# An antibody Fv against a bacterial nucleotidyl transferase domain protein

The target was a bacterial polymerase nucleotidyl transferase domain-containing protein.

Target sequence (residues unprefixed): MDVRTVIDGMNRNLKLRFSDYRGVYFFGSRQRGDFQEDSDYDLVFVFDGKPDWRKEDQIRDIVYQHALEYDVIIDGKYYAQDEIEHYRTPFCEIVYKEGKFYGV

Starting Fv (heavy chain H: and light chain L:, each numbered sequentially): VH: EVQLVQSGAEVKKPGESLKISCKGSGYTITLYLIHWVRQAPGQRLEWMGSINTLRGRPAYNQKFKDRFVFSLDTSVSTAYLQISSLKAEDTAVYYCARFLFPRSVYWGQGTTVTVSS VL: DIQMTQSPSSVSASVGDRVTITCSASQGISNMFNWYQQKPGKAPKLLIYHAYSLQSGVPSRFSGSGSGTDFTLTISSLQPEDFATYYCQYQRGFRDTFGGGTKLEIK

Here is the predicted structure of the unmutated complex.
């Protein structure tokens, strides 16, 4: 499955549901091309503010259904845009510098 | 109500095969993964893997990539775990489960498998 | 590869005692983290989800805390029906990892 096809569907549905959704960073082994067939898609979903747990549950439901339909395994994380851009953690820095961003 | 009902206990000899069924009811089986979890006597729960019930494709924990096959028959809302070339260490309770984070969690009642000479 | 290390492996306590069970992840994880109670011959029962949230019907003497690498299940006043084995679980989206379990025996 083409990663763009998986991401475009999710981006459309997430933007429709959440006006503060900004897009997704794709990183990790699948983005680098050194993955195995059963490797996860490493994705960081970006919002204006960090989602609370209720909003995260709704986001996870959308992501789960897309993963099922597209027959992929998604390892998803949810961050505020400024957390990524200001390197709040070493992980955020890696995602920002090495990931590919797909915006809405 | 959502239920996962598994086939009954099995006693087998080394080298034989078995197939455990897990029938889902109260929901549409193709909307949620089915997970398989093993528990040997007195030991921890081990996640074996899952099957995409919409596409029929399994994803296995690396430990369980050999001799363990997940399959599906959506016409009867049933997932299957097949174990071939049984060994004594396969003696365990095998659970199917539907894990939808955060709290939509359903377990089958478990299938006890005993492999002895 | 995330490993969940659960301690203690067993504990023996009296009715009314406060019991604490811990689960440590080999690296930082999200709060997609659950606690289960399992009684002999039964499938596991969900107690705590999101590391802190009590499942419906679970007594308030159970509580969860922690984040990152260290998570804790606390029973504030042990009751006879709490004899069971307790497991932590990290739900990594479509893959899951269970801790090794803690057997709680009541004196």
């Amino acid at each position: 499955m083409d990663v763009r096809t998986v991401i475009d569907g999710m981006n459309r549905n997430l933007k429709l549901r959440f006006s503060d959704y900004r897009g997704v960073y794709f990183f990790g082994s699948r983005q680098r091309g050194d993955f195995q067939e059963d490797s996860d898609y490493d994705l960081v979903f970006v919002f204006d503010g960090k989602p609370d747990w209720r909003k995260e549950d709704q986001i996870r439901d959308i992501v789960y259904q897309h993963a099922l339909e597209y027959d992929v395994i998604i390892d998803g994380k949810y961050y505020a845009q400024d957390e990524i851009e200001h390197y709040r953690t070493p992980f955020c820095e890696i995602v920002y510098k090495e990931g590919k961003f797909y915006g809405v | 109500e959502v239920q996962l009902v598994q086939s009954g206990a099995e006693v087998k000899k080394p080298g034989e095969s078995l197939k455990i069924s897990c029938k889902g009811s109260g929901y549409t089986i193709t909307l949620y993964l089915i997970h398989w979890v093993r528990q040997a006597p007195g030991q921890r729960l081990e996640w074996m893997g899952s099957i995409n019930t919409l596409r029929g494709r399994p994803a296995y924990n690396q430990k369980f990539k050999d001799r363990f096959v997940f399959s599906l028959d959506t016409s009867v809302s049933t997932a299957y775990l097949q174990i071939s070339s049984l060994k004594a260490e396969d003696t365990a309770v095998y659970y199917c489960a539907r894990f939808l984070f955060p709290r939509s969690v359903y377990w089958g009642q478990g299938t006890t498998v005993t492999v002895s000479s | 590869d995330i490993q969940m290390t659960q301690s203690p492996s067993s504990v023996s306590a009296s009715v009314g005692d406060r019991v604490t069970i811990t689960c440590s992840a080999s690296q930082g994880i999200s709060n997609m983290f659950n606690w289960y109670q399992q009684k002999p011959g039964k499938a596991p029962k969900l107690l705590i989800y999101h590391a802190y949230s009590l499942q419906s019907g679970v007594p308030s003497r159970f509580s969860g805390s922690g984040s990152g690498t260290d998570f804790t299940l606390t029973i504030s006043s042990l009751q006879p029906e709490d004899f069971a084995t307790y497991y932590c679980q990290y739900q990594r989206g479509f893959r899951d990892t269970f801790g090794g379990g803690t057997k709680l025996e009541i004196k």

All structures and binding changes were computational predictions, not measurements.

## Along the helix from W53 to Q65

The first step made the replacements H:L31->K/L:S53->R. H:L31 hydrogen-bonded to Q65 through its backbone, while L:S53 had no lasting contact. The pair ranked higher and became the reference, the design on which further steps built. H:K31 kept the backbone bond, L:R53 packed against W53, and salt bridges appeared from H:R103 to D61 and L:R92 to D42. Added positive charge plausibly suited this acidic surface.

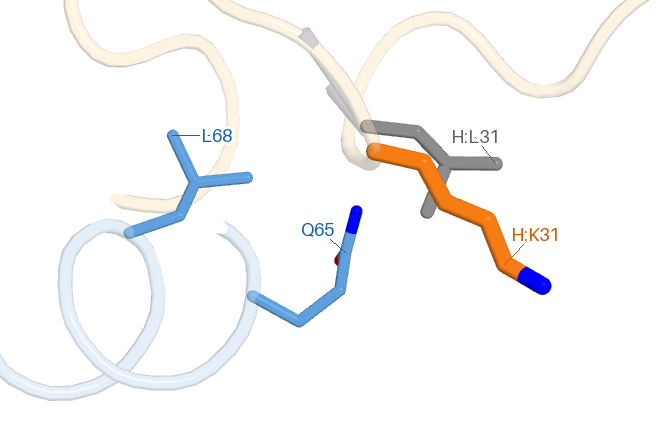
H:L31->K near Q65 and L68, with the old side chain gray, the new one orange and target residues blue. Each close-up shows one of several predicted models, with close polar atoms joined by dashes; some don't hold up in repeat predictions, and the text doesn't count them.

Next came H:K31->Y/H:T53->A, at the Q65-bonded lysine and a threonine that grazed L68. The calculation disfavored it. The backbone bond survived and H:A53 made no steady contact, so the contacts explained little; losing the positive charge may have mattered.

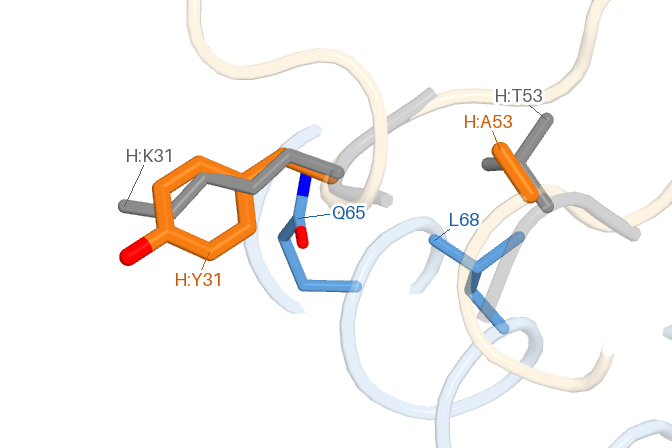
H:K31->Y/H:T53->A beside Q65 and L68.

H:F99->Q/H:F101->S replaced two CDR-H3 rings that only brushed Y64 and D57, respectively. Predicted to bind better, this design became the reference. H:S101 hydrogen-bonded to D61 and lay against Y64, although H:Q99 found no partner. H:L100 gained packing with Q65 and L68, and H:P102 with Y64, while CDR-H1 lost contacts. Removing underused bulk probably let CDR-H3 settle against the helix.

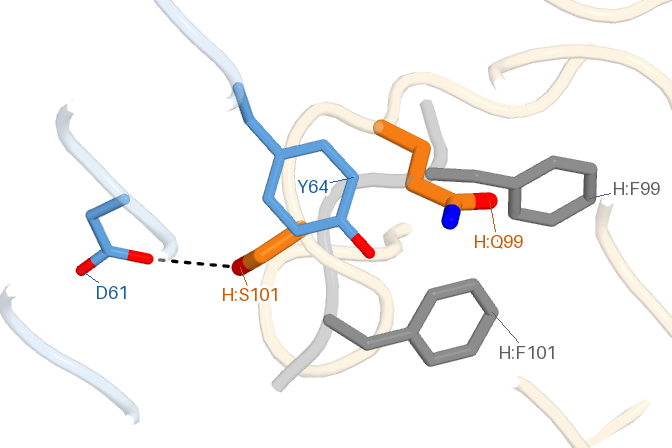
H:F99->Q/H:F101->S near D61 and Y64, with the old binder overlaid on the new pose.

H:L100->E/L:H50->N changed a leucine touching Y64, Q65 and L68 and a histidine resting on R60. The ranking hardly moved, and the reference stayed. H:E100 made only a backbone bond to Q65, and L:N50 skimmed E56 and R60. A new salt bridge from H:K31 to E69 may have offset the lost packing.

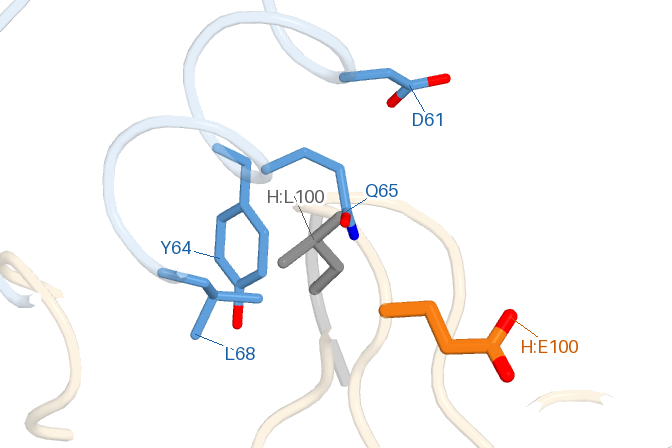
H:L100->E among D61, Y64, Q65 and L68.

## The D57 and D61 carboxylates and the Y64 patch

H:R55->E/H:S101->E/H:R103->K/L:Y49->L altered four polar partners. H:R55 bonded to the E69 backbone, H:S101 to D61 and L:Y49 to D57, while H:R103 bridged D57 and D61. The variant ranked far lower, and the model could not place it reliably. Glutamates introduced near D71 and D61 would probably have been repelled.

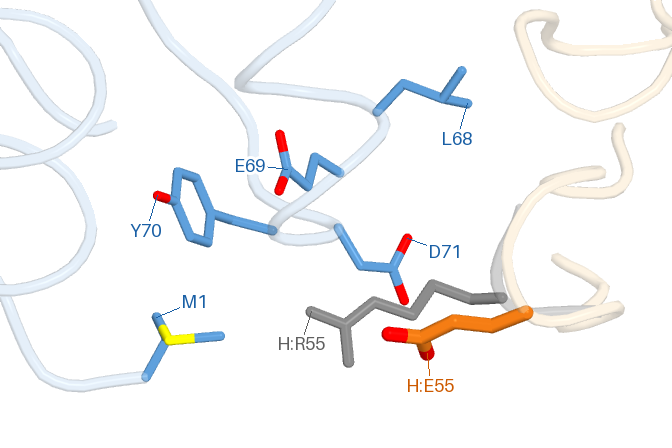
H:R55->E near E69, Y70 and D71, with the variant overlaid on the earlier pose.

In L:Y49->A/L:F94->L, the tyrosine had bonded to D57 and the phenylalanine had covered Y64, A67 and L68. This was predicted to weaken binding greatly. L:A49 lost D57, L:L94 reached only Y64, and H:R103 lost its D61 bridge. The smaller side chains apparently could not span the same surfaces.

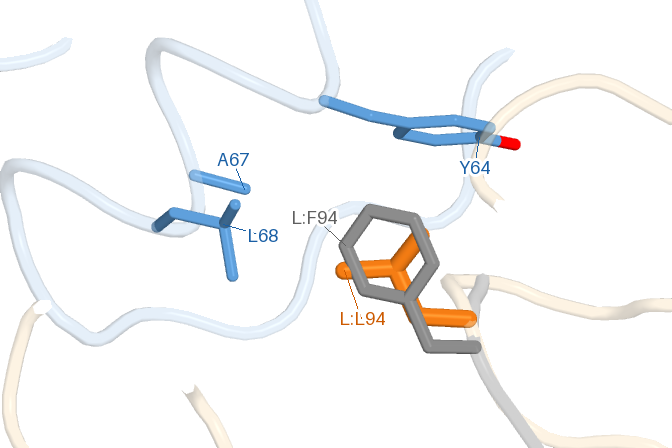
L:F94->L near Y64, A67 and L68, with the old binder overlaid on the new pose.

The step H:L54->N/H:L100->M/H:S101->R/L:Y49->L involved residues contacting, in order, E69, the Y64 patch, D61 and D57. It ranked lower. In a shifted pose, H:R101 formed a salt bridge with D61 and H:N54 met L68, but H:R103 lost D61, L:L49 lost D57, and packing around Y64 thinned. The new arginine seemed merely to displace an existing bridge.

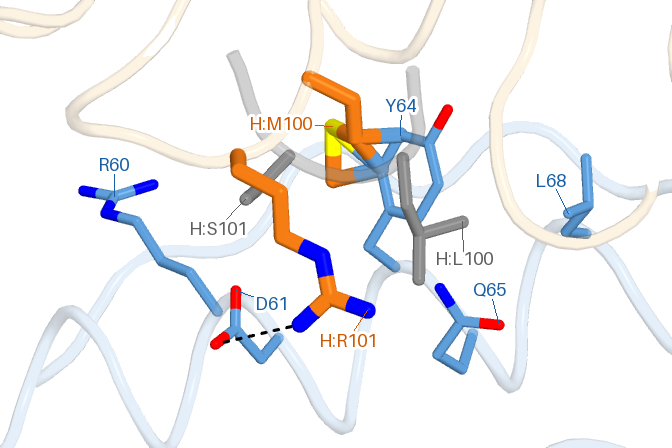
H:L100->M/H:S101->R beside D61, Y64, Q65 and L68.

H:N52->W/L:H50->D replaced an asparagine bonded to D71 and the L68 backbone, along with the histidine on R60. The calculation strongly disfavored the pair. L:D50 bridged to R60, and H:W52 kept the L68 bond and packed against L68 and E69. However, the D71 hydrogen bond vanished and H:L100 lost packing with Y64 and Q65, losses that probably outweighed the gains.

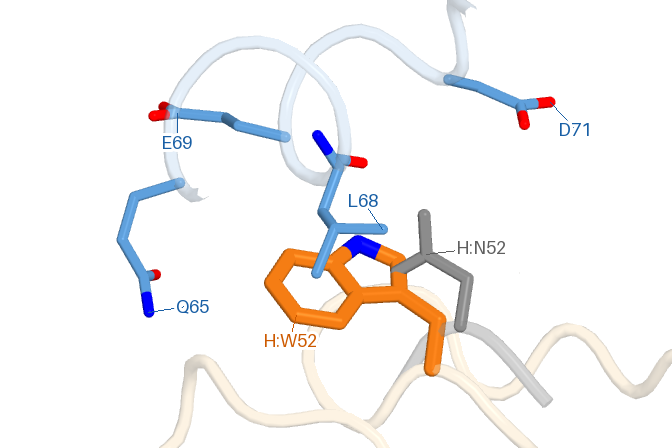
H:N52->W beside L68, E69 and D71.

With H:P102->I/L:F94->I, two residues lying against Y64 changed, the second also touching A67 and L68. Much worse binding was predicted. H:I102 met R60 instead, and L:I94 held no steady contact. Hydrophobicity alone seemed insufficient, perhaps because branched isoleucine could mimic neither ring's shape.

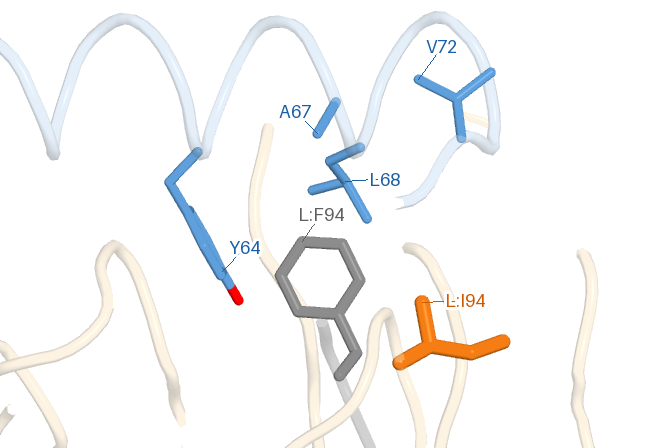
L:F94->I near Y64, A67, L68 and V72.

## Around D71 and the D75 strand

H:N52->R/L:N31->D/L:M32->Y/L:R92->Y spanned both chains. H:N52 bonded to L68 and D71, L:N31 was unengaged, L:M32 touched Y64, and L:R92 bridged to D40 while contacting D38 and I73. The calculation favored the set, which became the reference. H:R52 formed a salt bridge with D71, as did L:D31 with R60 despite nearby E56. L:Y32 hydrogen-bonded to D75 and the G76 backbone, while L:Y92 bonded to D40 and covered I73 and D75. Complementary charges and the tyrosines' combination of packing and hydrogen bonding probably contributed, though no replacement was isolated.

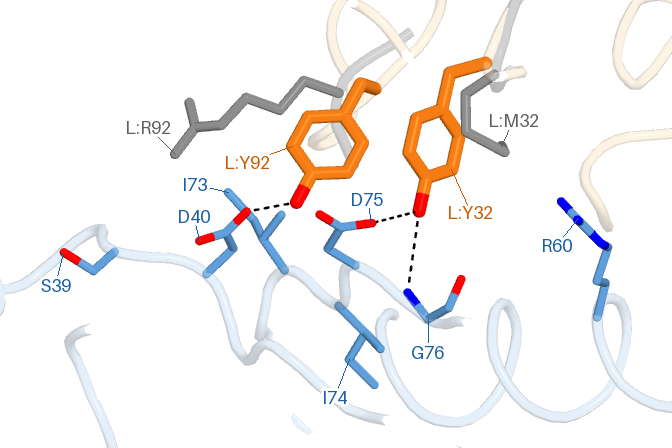
L:M32->Y/L:R92->Y near D40, I73, D75 and G76.

H:R52->Q/H:R57->E exchanged both arginines paired with D71. It was expected to hurt binding. H:Q52 only grazed L68 and E69, H:E57 had no stable partner, and L:Y32 lost part of its hold on the strand. D71 apparently preferred positive neighbors.

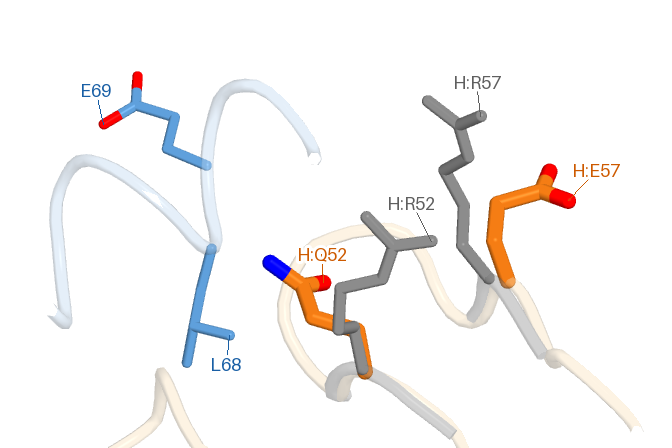
H:R52->Q/H:R57->E near L68 and E69, with the old binder overlaid on the new pose.

H:K31->L/H:S101->N revisited residues bonded to Q65 and D61, respectively. Predicted binding was essentially unchanged, so the reference was kept. H:L31 packed against Q65, L68 and E69, and H:N101 retained the D61 bond while touching Y64. Packing may have compensated for the lost backbone bond, with asparagine standing in for serine.

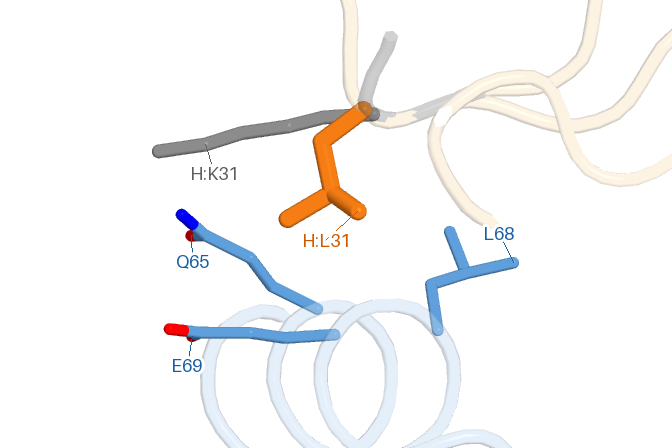
H:K31->L beside Q65, L68 and E69.

Before H:R55->T/H:L100->P, the arginine bonded to the E69 backbone and the leucine's backbone bonded to Q65. This step ranked far lower. Both bonds disappeared, leaving H:T55 brushing D71 and H:P100 against Y64. Threonine probably lacked the reach, and proline, rigid and without an amide hydrogen, may have distorted the loop.

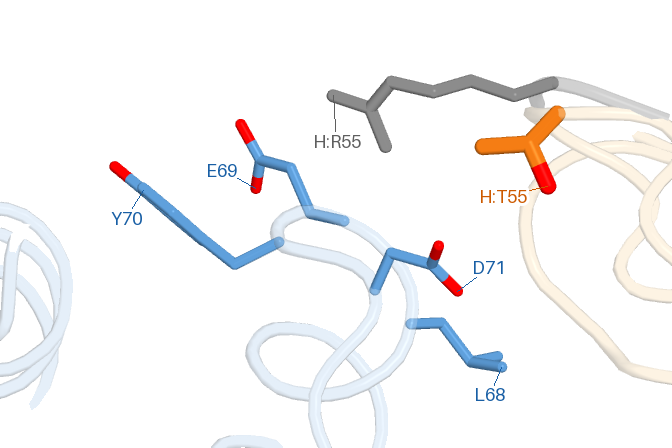
H:R55->T near L68, E69, Y70 and D71.

H:Q99->M/H:L100->P/L:Y32->E/L:Y92->R changed heavy-chain contacts with Y64 and Q65 and both tyrosines on D75. Binding was predicted to weaken sharply. L:E32 bridged to R60 and L:R92 to D40, D42 and D75, but H:M99 and H:P100 were disengaged and H:S101 lost D61. Extra salt bridges apparently could not replace the CDR-H3 and tyrosine contacts.

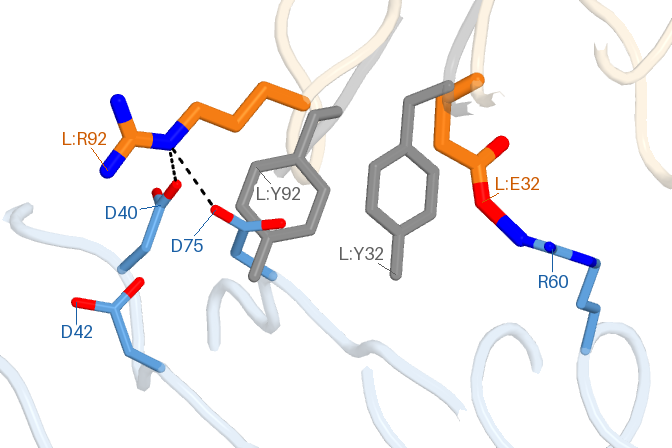
L:Y32->E/L:Y92->R near D40, D42, R60 and D75, with the old binder overlaid on the new pose.

## Across the helix face from R60 to L68

In H:R52->H/H:S101->H/H:P102->Q/L:R53->Y, the outgoing residues contacted D71, D61, Y64 and W53, in that order. The variant was predicted to bind worse. H:H101 still bonded to D61 and L:Y53 still covered W53. However, H:H52 offered D71 a hydrogen bond instead of a salt bridge, and H:Q102 lost Y64; either change could have been responsible.

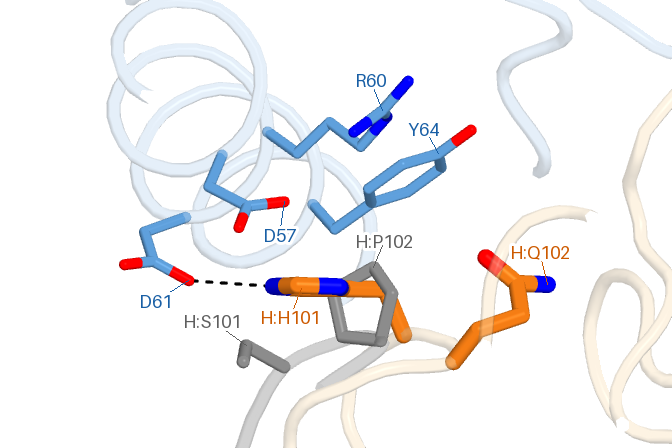
H:S101->H/H:P102->Q beside D57, R60, D61 and Y64.

H:P102->R/L:D31->I/L:R53->T/L:F94->Q replaced the partners of Y64, R60, W53 and the cluster of A67, L68 and I73. It was heavily disfavored by the calculation. No dependable structure emerged, so contacts could not explain the result, although a polar glutamine would plausibly suit that nonpolar cluster poorly.

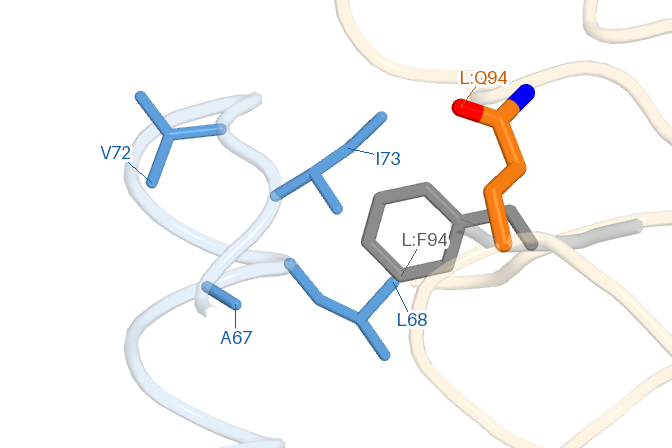
L:F94->Q near A67, L68, V72 and I73.

H:R52->Y/L:Y49->N changed the arginine on L68 and D71 and the framework tyrosine bonded to D57. The pair was expected to hurt binding substantially. The pose moved, H:Y52 engaged L68 and E69 but not D71, and L:N49 lost D57. As with tryptophan earlier, a large ring in this CDR-H2 position seemed ill suited to holding D71.

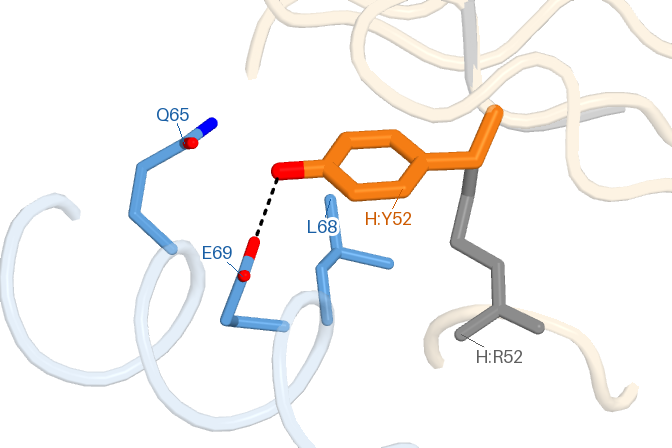
H:R52->Y near Q65, L68 and E69, with the old binder overlaid on the new pose.

## The interface as a whole

The best design carried H:L31->K/H:N52->R/H:F99->Q/H:F101->S and L:N31->D/L:M32->Y/L:S53->R/L:R92->Y. It ranked far higher than the start, with a confidently predicted interface.

Final sequence: VH: EVQLVQSGAEVKKPGESLKISCKGSGYTITKYLIHWVRQAPGQRLEWMGSIRTLRGRPAYNQKFKDRFVFSLDTSVSTAYLQISSLKAEDTAVYYCARQLSPRSVYWGQGTTVTVSS VL: DIQMTQSPSSVSASVGDRVTITCSASQGISDYFNWYQQKPGKAPKLLIYHAYRLQSGVPSRFSGSGSGTDFTLTISSLQPEDFATYYCQYQYGFRDTFGGGTKLEIK

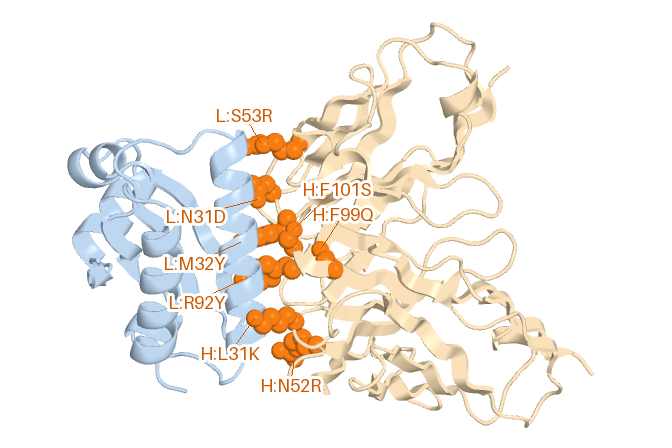
The final complex, with the target pale blue, the binder pale orange and changed side chains as orange spheres.

The predictions favored charges matched to particular partners: H:R52 and H:R57 at D71, H:R103 at D57 and D61, and L:D31 at R60. They favored shaped nonpolar packing, with H:P102 on Y64 and L:F94 over A67, L68 and I73. Tyrosines suited the acidic sites, with L:Y49 at D57, L:Y32 at D75 and L:Y92 at D40. A small polar residue such as H:S101 suited D61, and the long H:R55 reached the E69 backbone.

Because replacements always came in groups, individual effects remained inferences. Still, the predictions argued against glutamate facing D71, large aromatics in place of H:R52, proline in place of H:L100, and giving up L:Y49, L:F94, H:R55 or H:P102. New salt bridges were generally favored only when the surrounding packing and hydrogen bonds were preserved or replaced.